# Shaping a minibinder for a bacterial short-chain dehydrogenase

The target was a bacterial short-chain dehydrogenase. Its binding site combined a strand edge, loops offering backbone hydrogen bonds, and largely hydrophobic helical surfaces.

Target sequence: MGRLANKYAVITGATGGVGRAACRLFCAEGASVVGVDIRGDAGAQLESELTGEGHDFEFRTVDVSSEDQVNDLAATVAGRRSVDIVYNNAGAILGRGILQSSVEDWDRIHNINSKSVFLMIRAFAPRMTNPGGAIVNTSSAGGAVAIPNMSIYGAAKAGVVMLSRVAAVDLAPGIRVNALVPGLIDTAMPRSFVASLPDEQQDAVLEGMKAQHLVGRLGRPEEVAAAALFLASDEASFVTGSAMFVDGGATVM

Starting binder sequence: EVVVLSVDDANNFPMIMRTLSKKYRALQEAKEEDSDEDIEERIEEIIEIYDHAHEFVEEFAEENR

Backbone model:
Amino acid sequence: MGRLANKYAVITGATGGVGRAACRLFCAEGASVVGVDIRGDAGAQLESELTGEGHDFEFRTVDVSSEDQVNDLAATVAGRRSVDIVYNNAGAILGRGILQSSVEDWDRIHNINSKSVFLMIRAFAPRMTNPGGAIVNTSSAGGAVAIPNMSIYGAAKAGVVMLSRVAAVDLAPGIRVNALVPGLIDTAMPRSFVASLPDEQQDAVLEGMKAQHLVGRLGRPEEVAAAALFLASDEASFVTGSAMFVDGGATVM
Amino acid sequence: EVVVLSVDDANNFPMIMRTLSKKYRALQEAKEEDSDEDIEERIEEIIEIYDHAHEFVEEFAEENR
């Protein structure tokens, strides 16, 4: 029996590295999964892959910063059966100094990174009526430590942690709410960045990225998905209002 | 410009910039202790990498839209 046997899950950011890993893992553990992302073509490919492997998976193209699209998603998905798990995993980034950032920058980052979490919780929590409901929200190591020129991003991601704490209070005892705090994850982006540097600089930058972590390497998407799986499962029945760091020790230093 | 990415790529970019910022700070501290022309050159190199990273992230997002 799988760790999510007969659970119904919604995962946002489904086409990213961690999102794909989570969709596959949750399905493999017995969940029916609705993957959500703005990238329709990547979503269709993921759906073909997972259904071709025999998984109970469906993809939906949704902009989670849109109240109307989120409400429509919840009505459609939860109209079929009560939702057990919501894993909020969408993101946007801006690297800009605090004095050079505009109000429009603030609004756009917060709409995607923090307000979207609020919109999803508000839309889905009333439709999570089975025992063992769980919400997992993705924060960031960049919301836990100060990084130059990441003020708006950092504020939004730190806000996800507090939003998760208060939502855990407001939705108790029926729904647990926890945050994940990932570090640097081995995906196409860090690899492509290193490859874009002159050859003589590549090793030093890559070693610097690894050295940020006590475990001496970047994390794998599957390692973050495993933490999300635990928090979403009934094994975490006494875990709510918590922030779980999946960062290889990067933020303790 | 605000760049929309997967959550892992959006999270990865700040962590890459943290790596570069830490290296920059370490070189500045080394410069204050030991004047060395090689340290100055390495500082200039890290600044160039830092500036390149800002262009890179926008290009990466466009290619993976």

The 65-residue binder paired a short strand with target Gly91 and Ile93, laid its first helix through the site, and rested its second around target Phe193. All structures and binding effects described here were predicted by computation, not measured.

## Round 1

Upon editing aspartate 8 to glutamate and phenylalanine 60 to tryptophan, the complex was predicted to form more readily. The longer Glu8 kept the hydrogen bonds to the backbone of target Gly17 and Val18, while trading contact with target Thr187 for Ile185. Trp60 covered the same target residues as before: Ala188, Met189 and Ser192. Either extra reach or a broader ring may have helped, and this variant became the current lead.

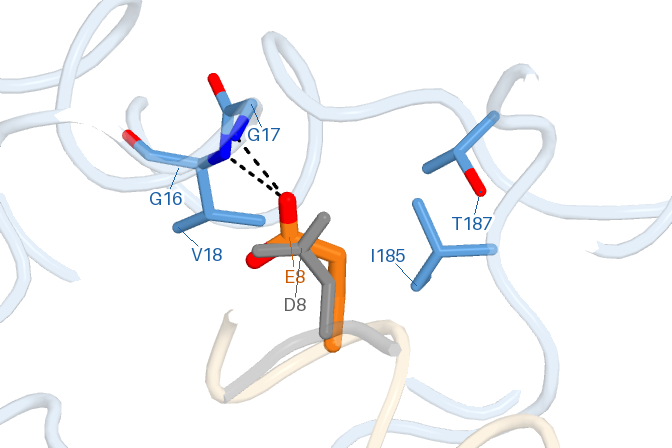
Aspartate 8 (old side chain, gray) to glutamate (new, orange), near target Gly17, Val18 and Ile185 (blue). Throughout, dashed lines are the polar contacts of just the one model drawn; the text follows the consensus of the predictions, so the two can differ.

## Round 2

With asparagine 12 to glycine and alanine 53 to isoleucine, predicted affinity fell sharply, and no reliable binding mode emerged. Binder Asn12 had hydrogen-bonded to target Thr187 and the Ile185 backbone, while Ala53 had touched target Phe193. Lost bonds, glycine's flexibility or crowding by isoleucine could each have been responsible.

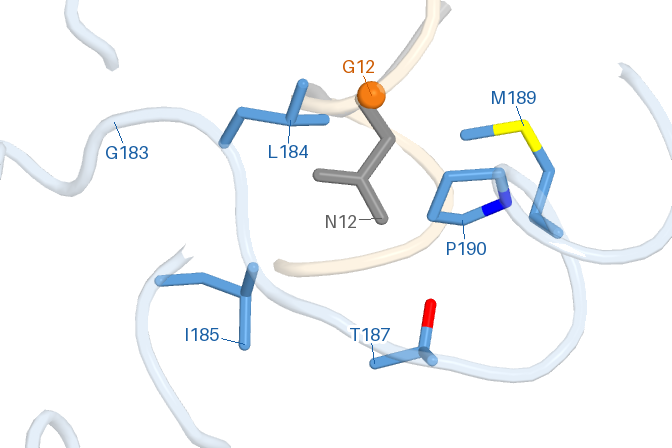
Asparagine 12 to glycine, near target Ile185 and Thr187.

## Round 3

Owing to the edits glutamate 8 to arginine and aspartate 9 to proline, the modelled complex weakened greatly, leaving the binder's placement uncertain. The two acids had hydrogen-bonded to the target's Gly17–Val18 backbone and Thr187, respectively. Arginine probably suited backbone amides poorly, and proline may have distorted the helix.

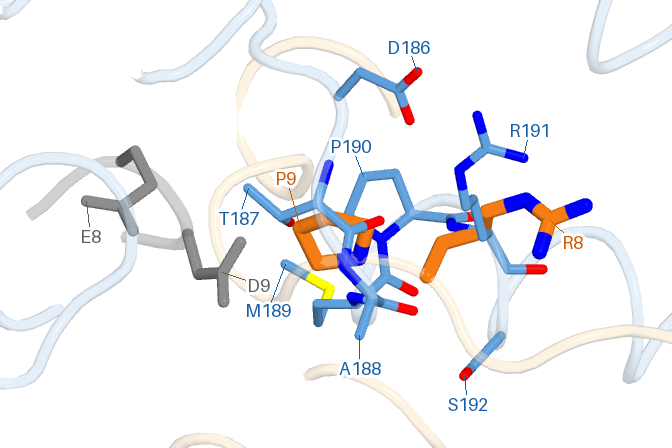
Glutamate 8 to arginine and aspartate 9 to proline, overlaid on the earlier pose near target Thr187 and Met189.

## Round 4

Upon editing valine 7 to phenylalanine, isoleucine 16 to tryptophan and phenylalanine 56 to tyrosine, the complex was predicted to form far less readily. Binder Val7 had nestled against target Asn89, Ala90 and Thr138, and both Ile16 and Phe56 against target Phe193. Three enlargements suggested overcrowding, though no dependable structure confirmed it.

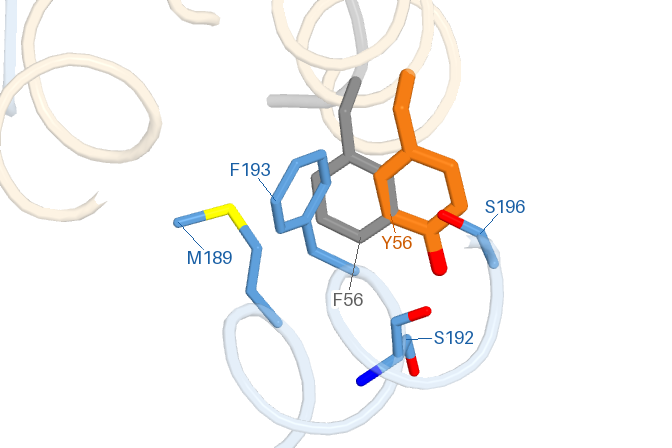
Phenylalanine 56 to tyrosine, near target Phe193 and Ser196.

## Round 5

With arginine 18 to valine and leucine 20 to histidine, computed affinity dropped steeply, and the binder could not be placed reliably. Its Arg18 had hydrogen-bonded to target Gln212 and the Ala250 backbone, which valine's side chain cannot do. Histidine may also have been too polar for Leu20's place against target Val205.

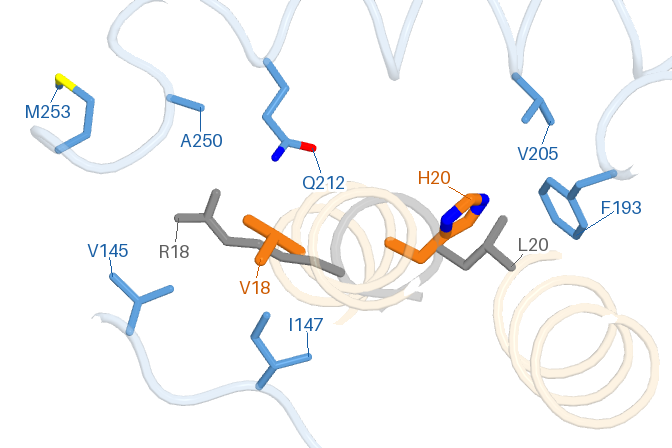
Arginine 18 to valine and leucine 20 to histidine, near target Val205, Gln212 and Ala250.

## Round 6

Owing to the edits alanine 10 to isoleucine, histidine 54 to glutamate and phenylalanine 56 to isoleucine, the predicted complex weakened severely, with no trustworthy pose. Binder Ala10 had sat against target Gly91 and Ala92, perhaps with little room to spare. The other edits put a charge where the binder had met target Gly95 and removed a ring from beside target Phe193.

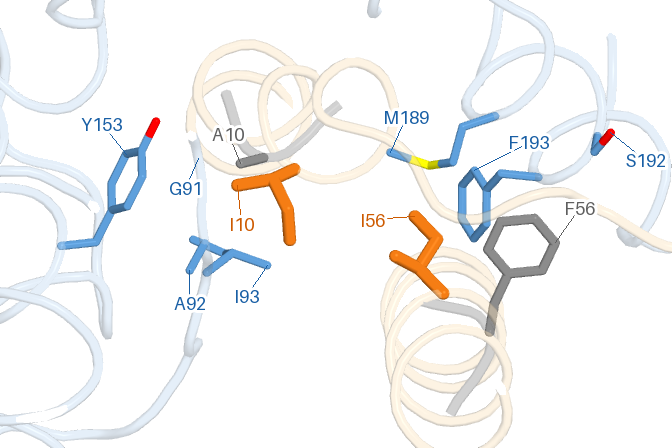
Alanine 10 and phenylalanine 56, each to isoleucine, overlaid on the earlier pose near target Ala92 and Phe193.

## Round 7

Upon editing valine 7 to isoleucine and arginine 18 to phenylalanine, the complex was expected to form less readily. Ile7 retained target Ala90 but lost Asn89 and Thr138, and binder Leu5 lost its backbone bond to target Gly91. Phe18 preserved arginine's packing against target Val145, Ile147 and Gln212 but neither hydrogen bond. Either set of losses could have mattered.

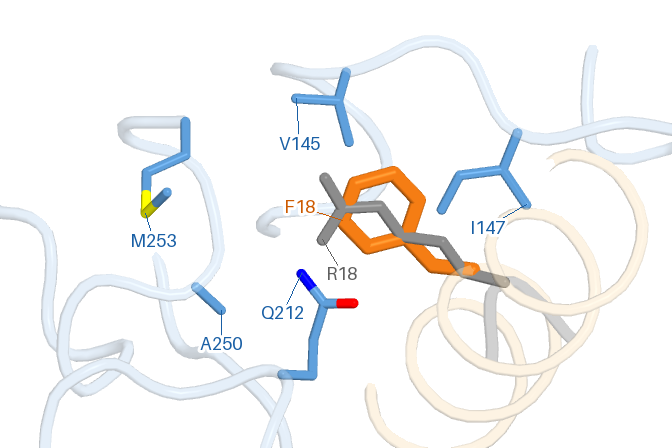
Arginine 18 to phenylalanine, near target Val145, Ile147 and Gln212.

## Round 8

With asparagine 12 to isoleucine and phenylalanine 56 to leucine, predicted affinity plunged, and the binding geometry was unresolved. Isoleucine lacked the amide that had suited target Ile185 and Thr187, and leucine offered less surface to target Phe193. This second setback involving binder Asn12 suggested its importance without isolating it.

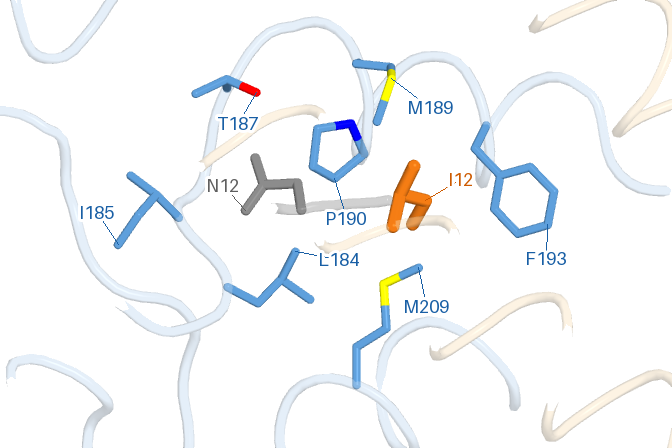
Asparagine 12 to isoleucine, near target Ile185, Thr187 and Pro190.

## Round 9

Owing to the edits methionine 15 to isoleucine and serine 21 to phenylalanine, the modelled complex weakened. Ile15 gained contact with target Gly183 but lost the backbone hydrogen bond to target Gln212. Phe21 leaned on target Pro148, which serine had only grazed. Binder Val3 also switched its backbone pairing from target Ile93 to Leu94, suggesting a disturbed fit.

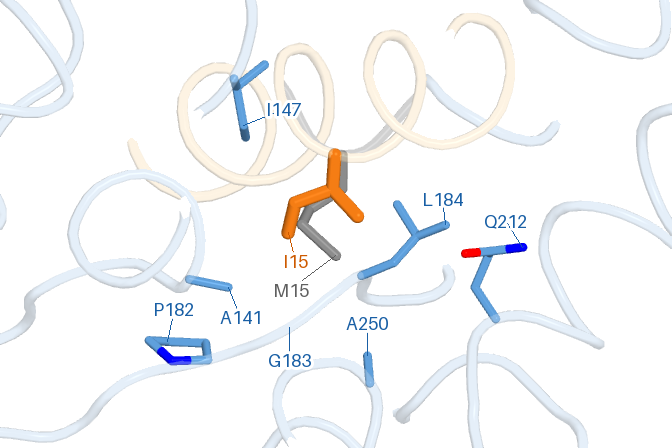
Methionine 15 to isoleucine, near target Ala141, Leu184 and Gln212.

## Round 10

Upon editing asparagine 11 to valine and histidine 54 to alanine, the complex was predicted to form much less readily. Binder Asn11 had hydrogen-bonded to target Ser140 and the backbones of Ala141, Pro182 and Gly183; valine merely touched the last two. Leaving those polar groups unpartnered was probably costly, although Ala54 also lost contact with target Gly95.

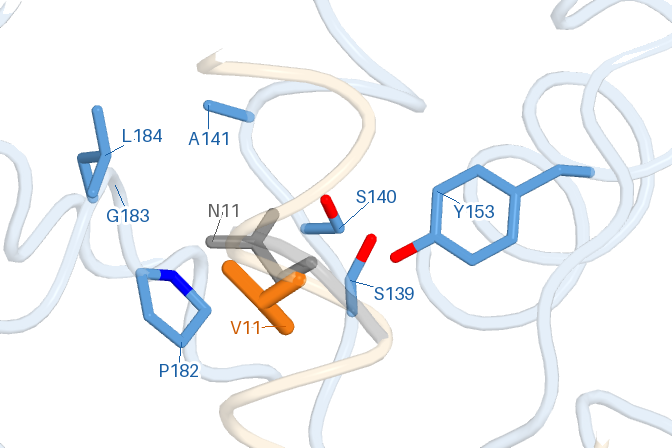
Asparagine 11 to valine, near target Ser140, Pro182 and Gly183.

## Round 11

With asparagine 11 to glutamate, glutamate 45 to phenylalanine and phenylalanine 56 to isoleucine, computed affinity fell heavily, and no convincing pose remained. Unlike asparagine, charged glutamate cannot donate hydrogen bonds to the target's backbone carbonyls, a plausible cause. Binder Glu45 had only brushed target Gln201, but losing the well-packed Phe56 ring may have contributed.

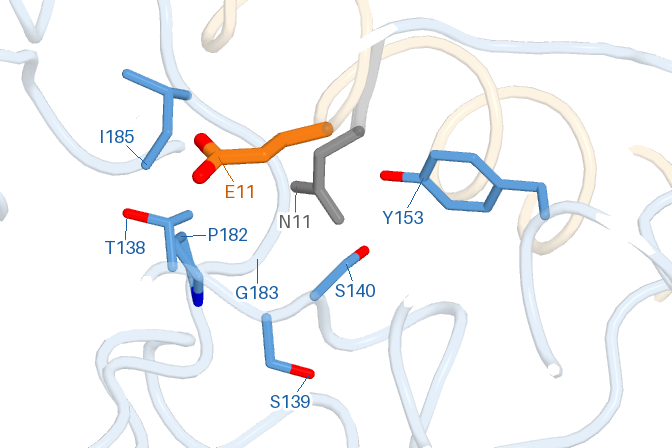
Asparagine 11 to glutamate, near target Ser140, Tyr153 and Pro182.

## Round 12

Owing to the edits methionine 15 to leucine and leucine 20 to phenylalanine, the predicted complex weakened. Leu15 kept methionine's contacts and added target Gly183, while Phe20 still met target Val205. The cost may have been indirect: binder Asn11 lost its hydrogen bonds to target Ala141 and Pro182.

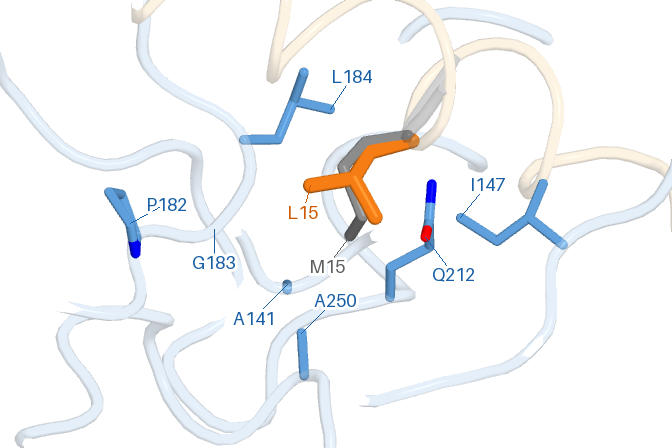
Methionine 15 to leucine, near target Ala141, Gly183 and Leu184.

## Round 13

Upon editing aspartate 9 to threonine and serine 21 to valine, the complex was expected to form far less readily. Thr9 stayed against target Met189 but lost the hydrogen bond to target Thr187, while Val21 settled onto target Pro148. These modest changes did not explain so large a drop.

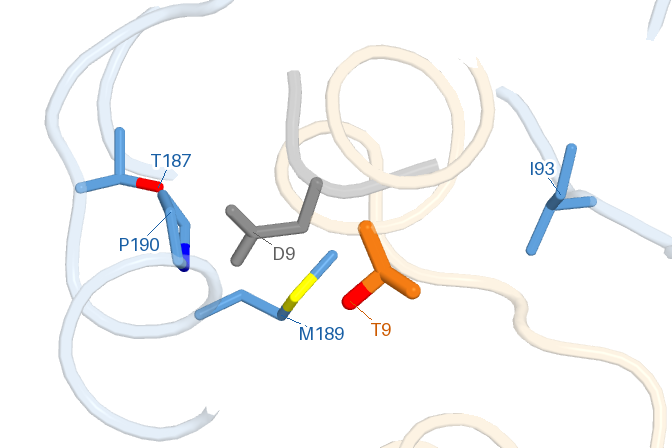
Aspartate 9 to threonine, near target Thr187 and Met189.

## Round 14

With threonine 19 to alanine, lysine 23 to methionine and histidine 54 to tyrosine, predicted affinity rose. Ala19 gave up a hydrogen bond to target Gln212 but still touched that residue and Met209. Met23 reached target Ala204 and Val205, whereas lysine had made no lasting contact. Tyr54 kept target Gly95 and added a hydrogen bond to target Asn149. The new contacts plausibly outweighed the loss, and all three edits entered the current lead.

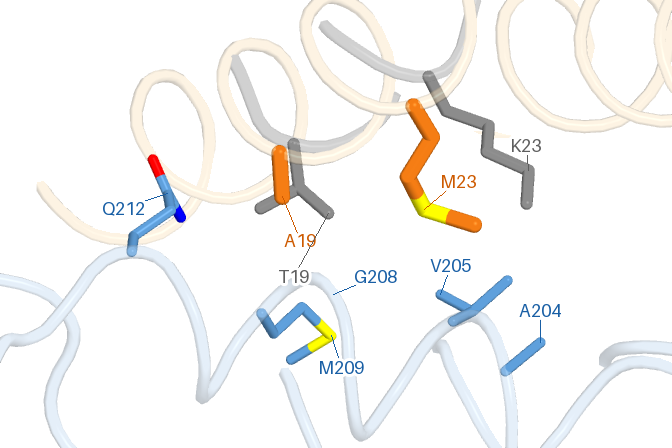
Threonine 19 to alanine and lysine 23 to methionine, near target Val205, Met209 and Gln212.

## Round 15

Owing to the edits asparagine 12 to tyrosine and tryptophan 60 to tyrosine, the modelled complex weakened. Tyr12 touched target Ile185 and Thr187 without asparagine's hydrogen bonds, and Tyr60 retained only target Met189. The binder's strand also lost both backbone bonds to the target, which new bonds from binder Val7 and Glu8 apparently did not offset.

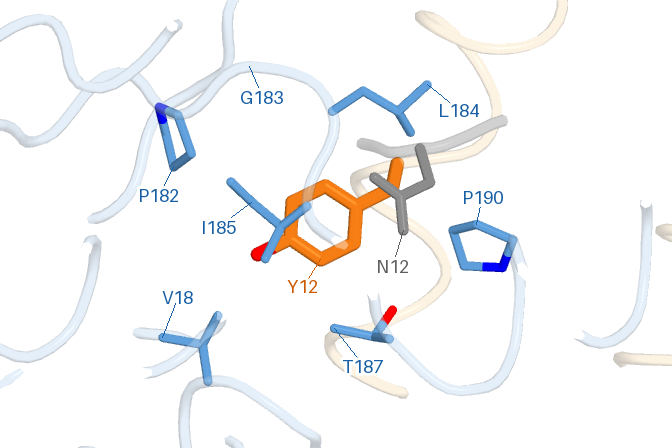
Asparagine 12 to tyrosine, near target Leu184, Ile185 and Thr187.

## Round 16

Upon editing proline 14 to alanine and glutamate 48 to arginine, the complex was predicted to form more readily. Ala14 kept target Tyr153 but lost Ile93 and Met150, and neither residue at position 48 steadily touched the target. Binder Ala10 gained target Tyr153 and binder Asn64 bonded to target Arg39, although Asp9 lost its bond to target Thr187. Removing proline may have relaxed the helix, but the charge reversal could also have helped. Both edits joined the current lead.

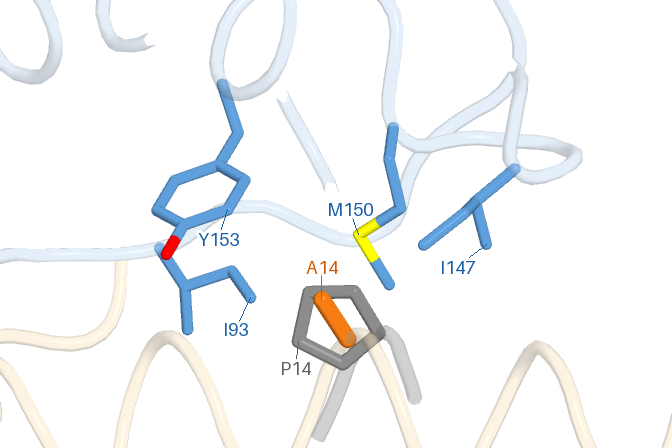
Proline 14 to alanine, near target Ile93, Met150 and Tyr153.

## What the predictions favored

The round 16 design was the best overall, with far stronger predicted binding than the start. It carried Glu8, Ala14, Ala19, Met23, Arg48, Tyr54 and Trp60.

Final binder sequence: EVVVLSVEDANNFAMIMRALSKMYRALQEAKEEDSDEDIEERIEEIIRIYDHAYEFVEEWAEENR

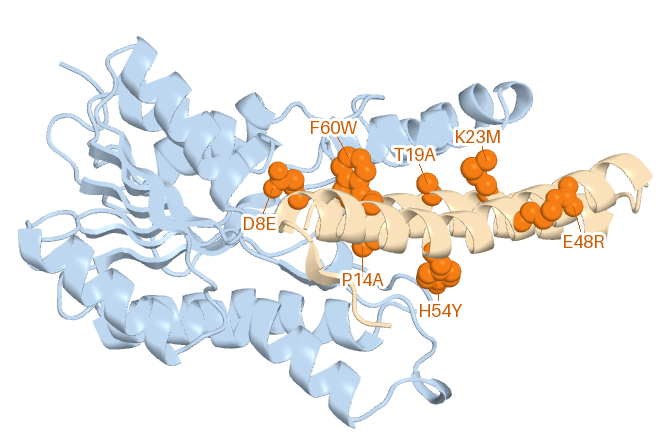
The final complex, with the target pale blue, the binder pale orange and side chains changed from the start as orange spheres.

Because edits always came in groups, preferences at single positions remained inferences. The predictions favored a polar core on the binder: an acid at 8 for the target's Gly17–Val18 backbone, asparagines at 11 and 12 for the loops around target Ser140 and Ile185, and arginine at 18 for target Gln212 and Ala250. Binder Val3 and Leu5 supplied backbone pairing with the target's strand.

Around that core, they favored compact binder residues at 7, 10, 14, 19 and 53, methionine at 15, and aliphatic side chains at 16, 20 and 23 for the target's Phe193 and Val205 surface. Aromatic rings suited 54, 56 and 60, the last two covering target Met189 and Ser192.

They argued against replacing the hydrogen-bonding side chains with hydrophobic ones, altering binder Asp9, Ser21 or Phe56, putting proline or glycine in the first helix, or enlarging its already packed residues.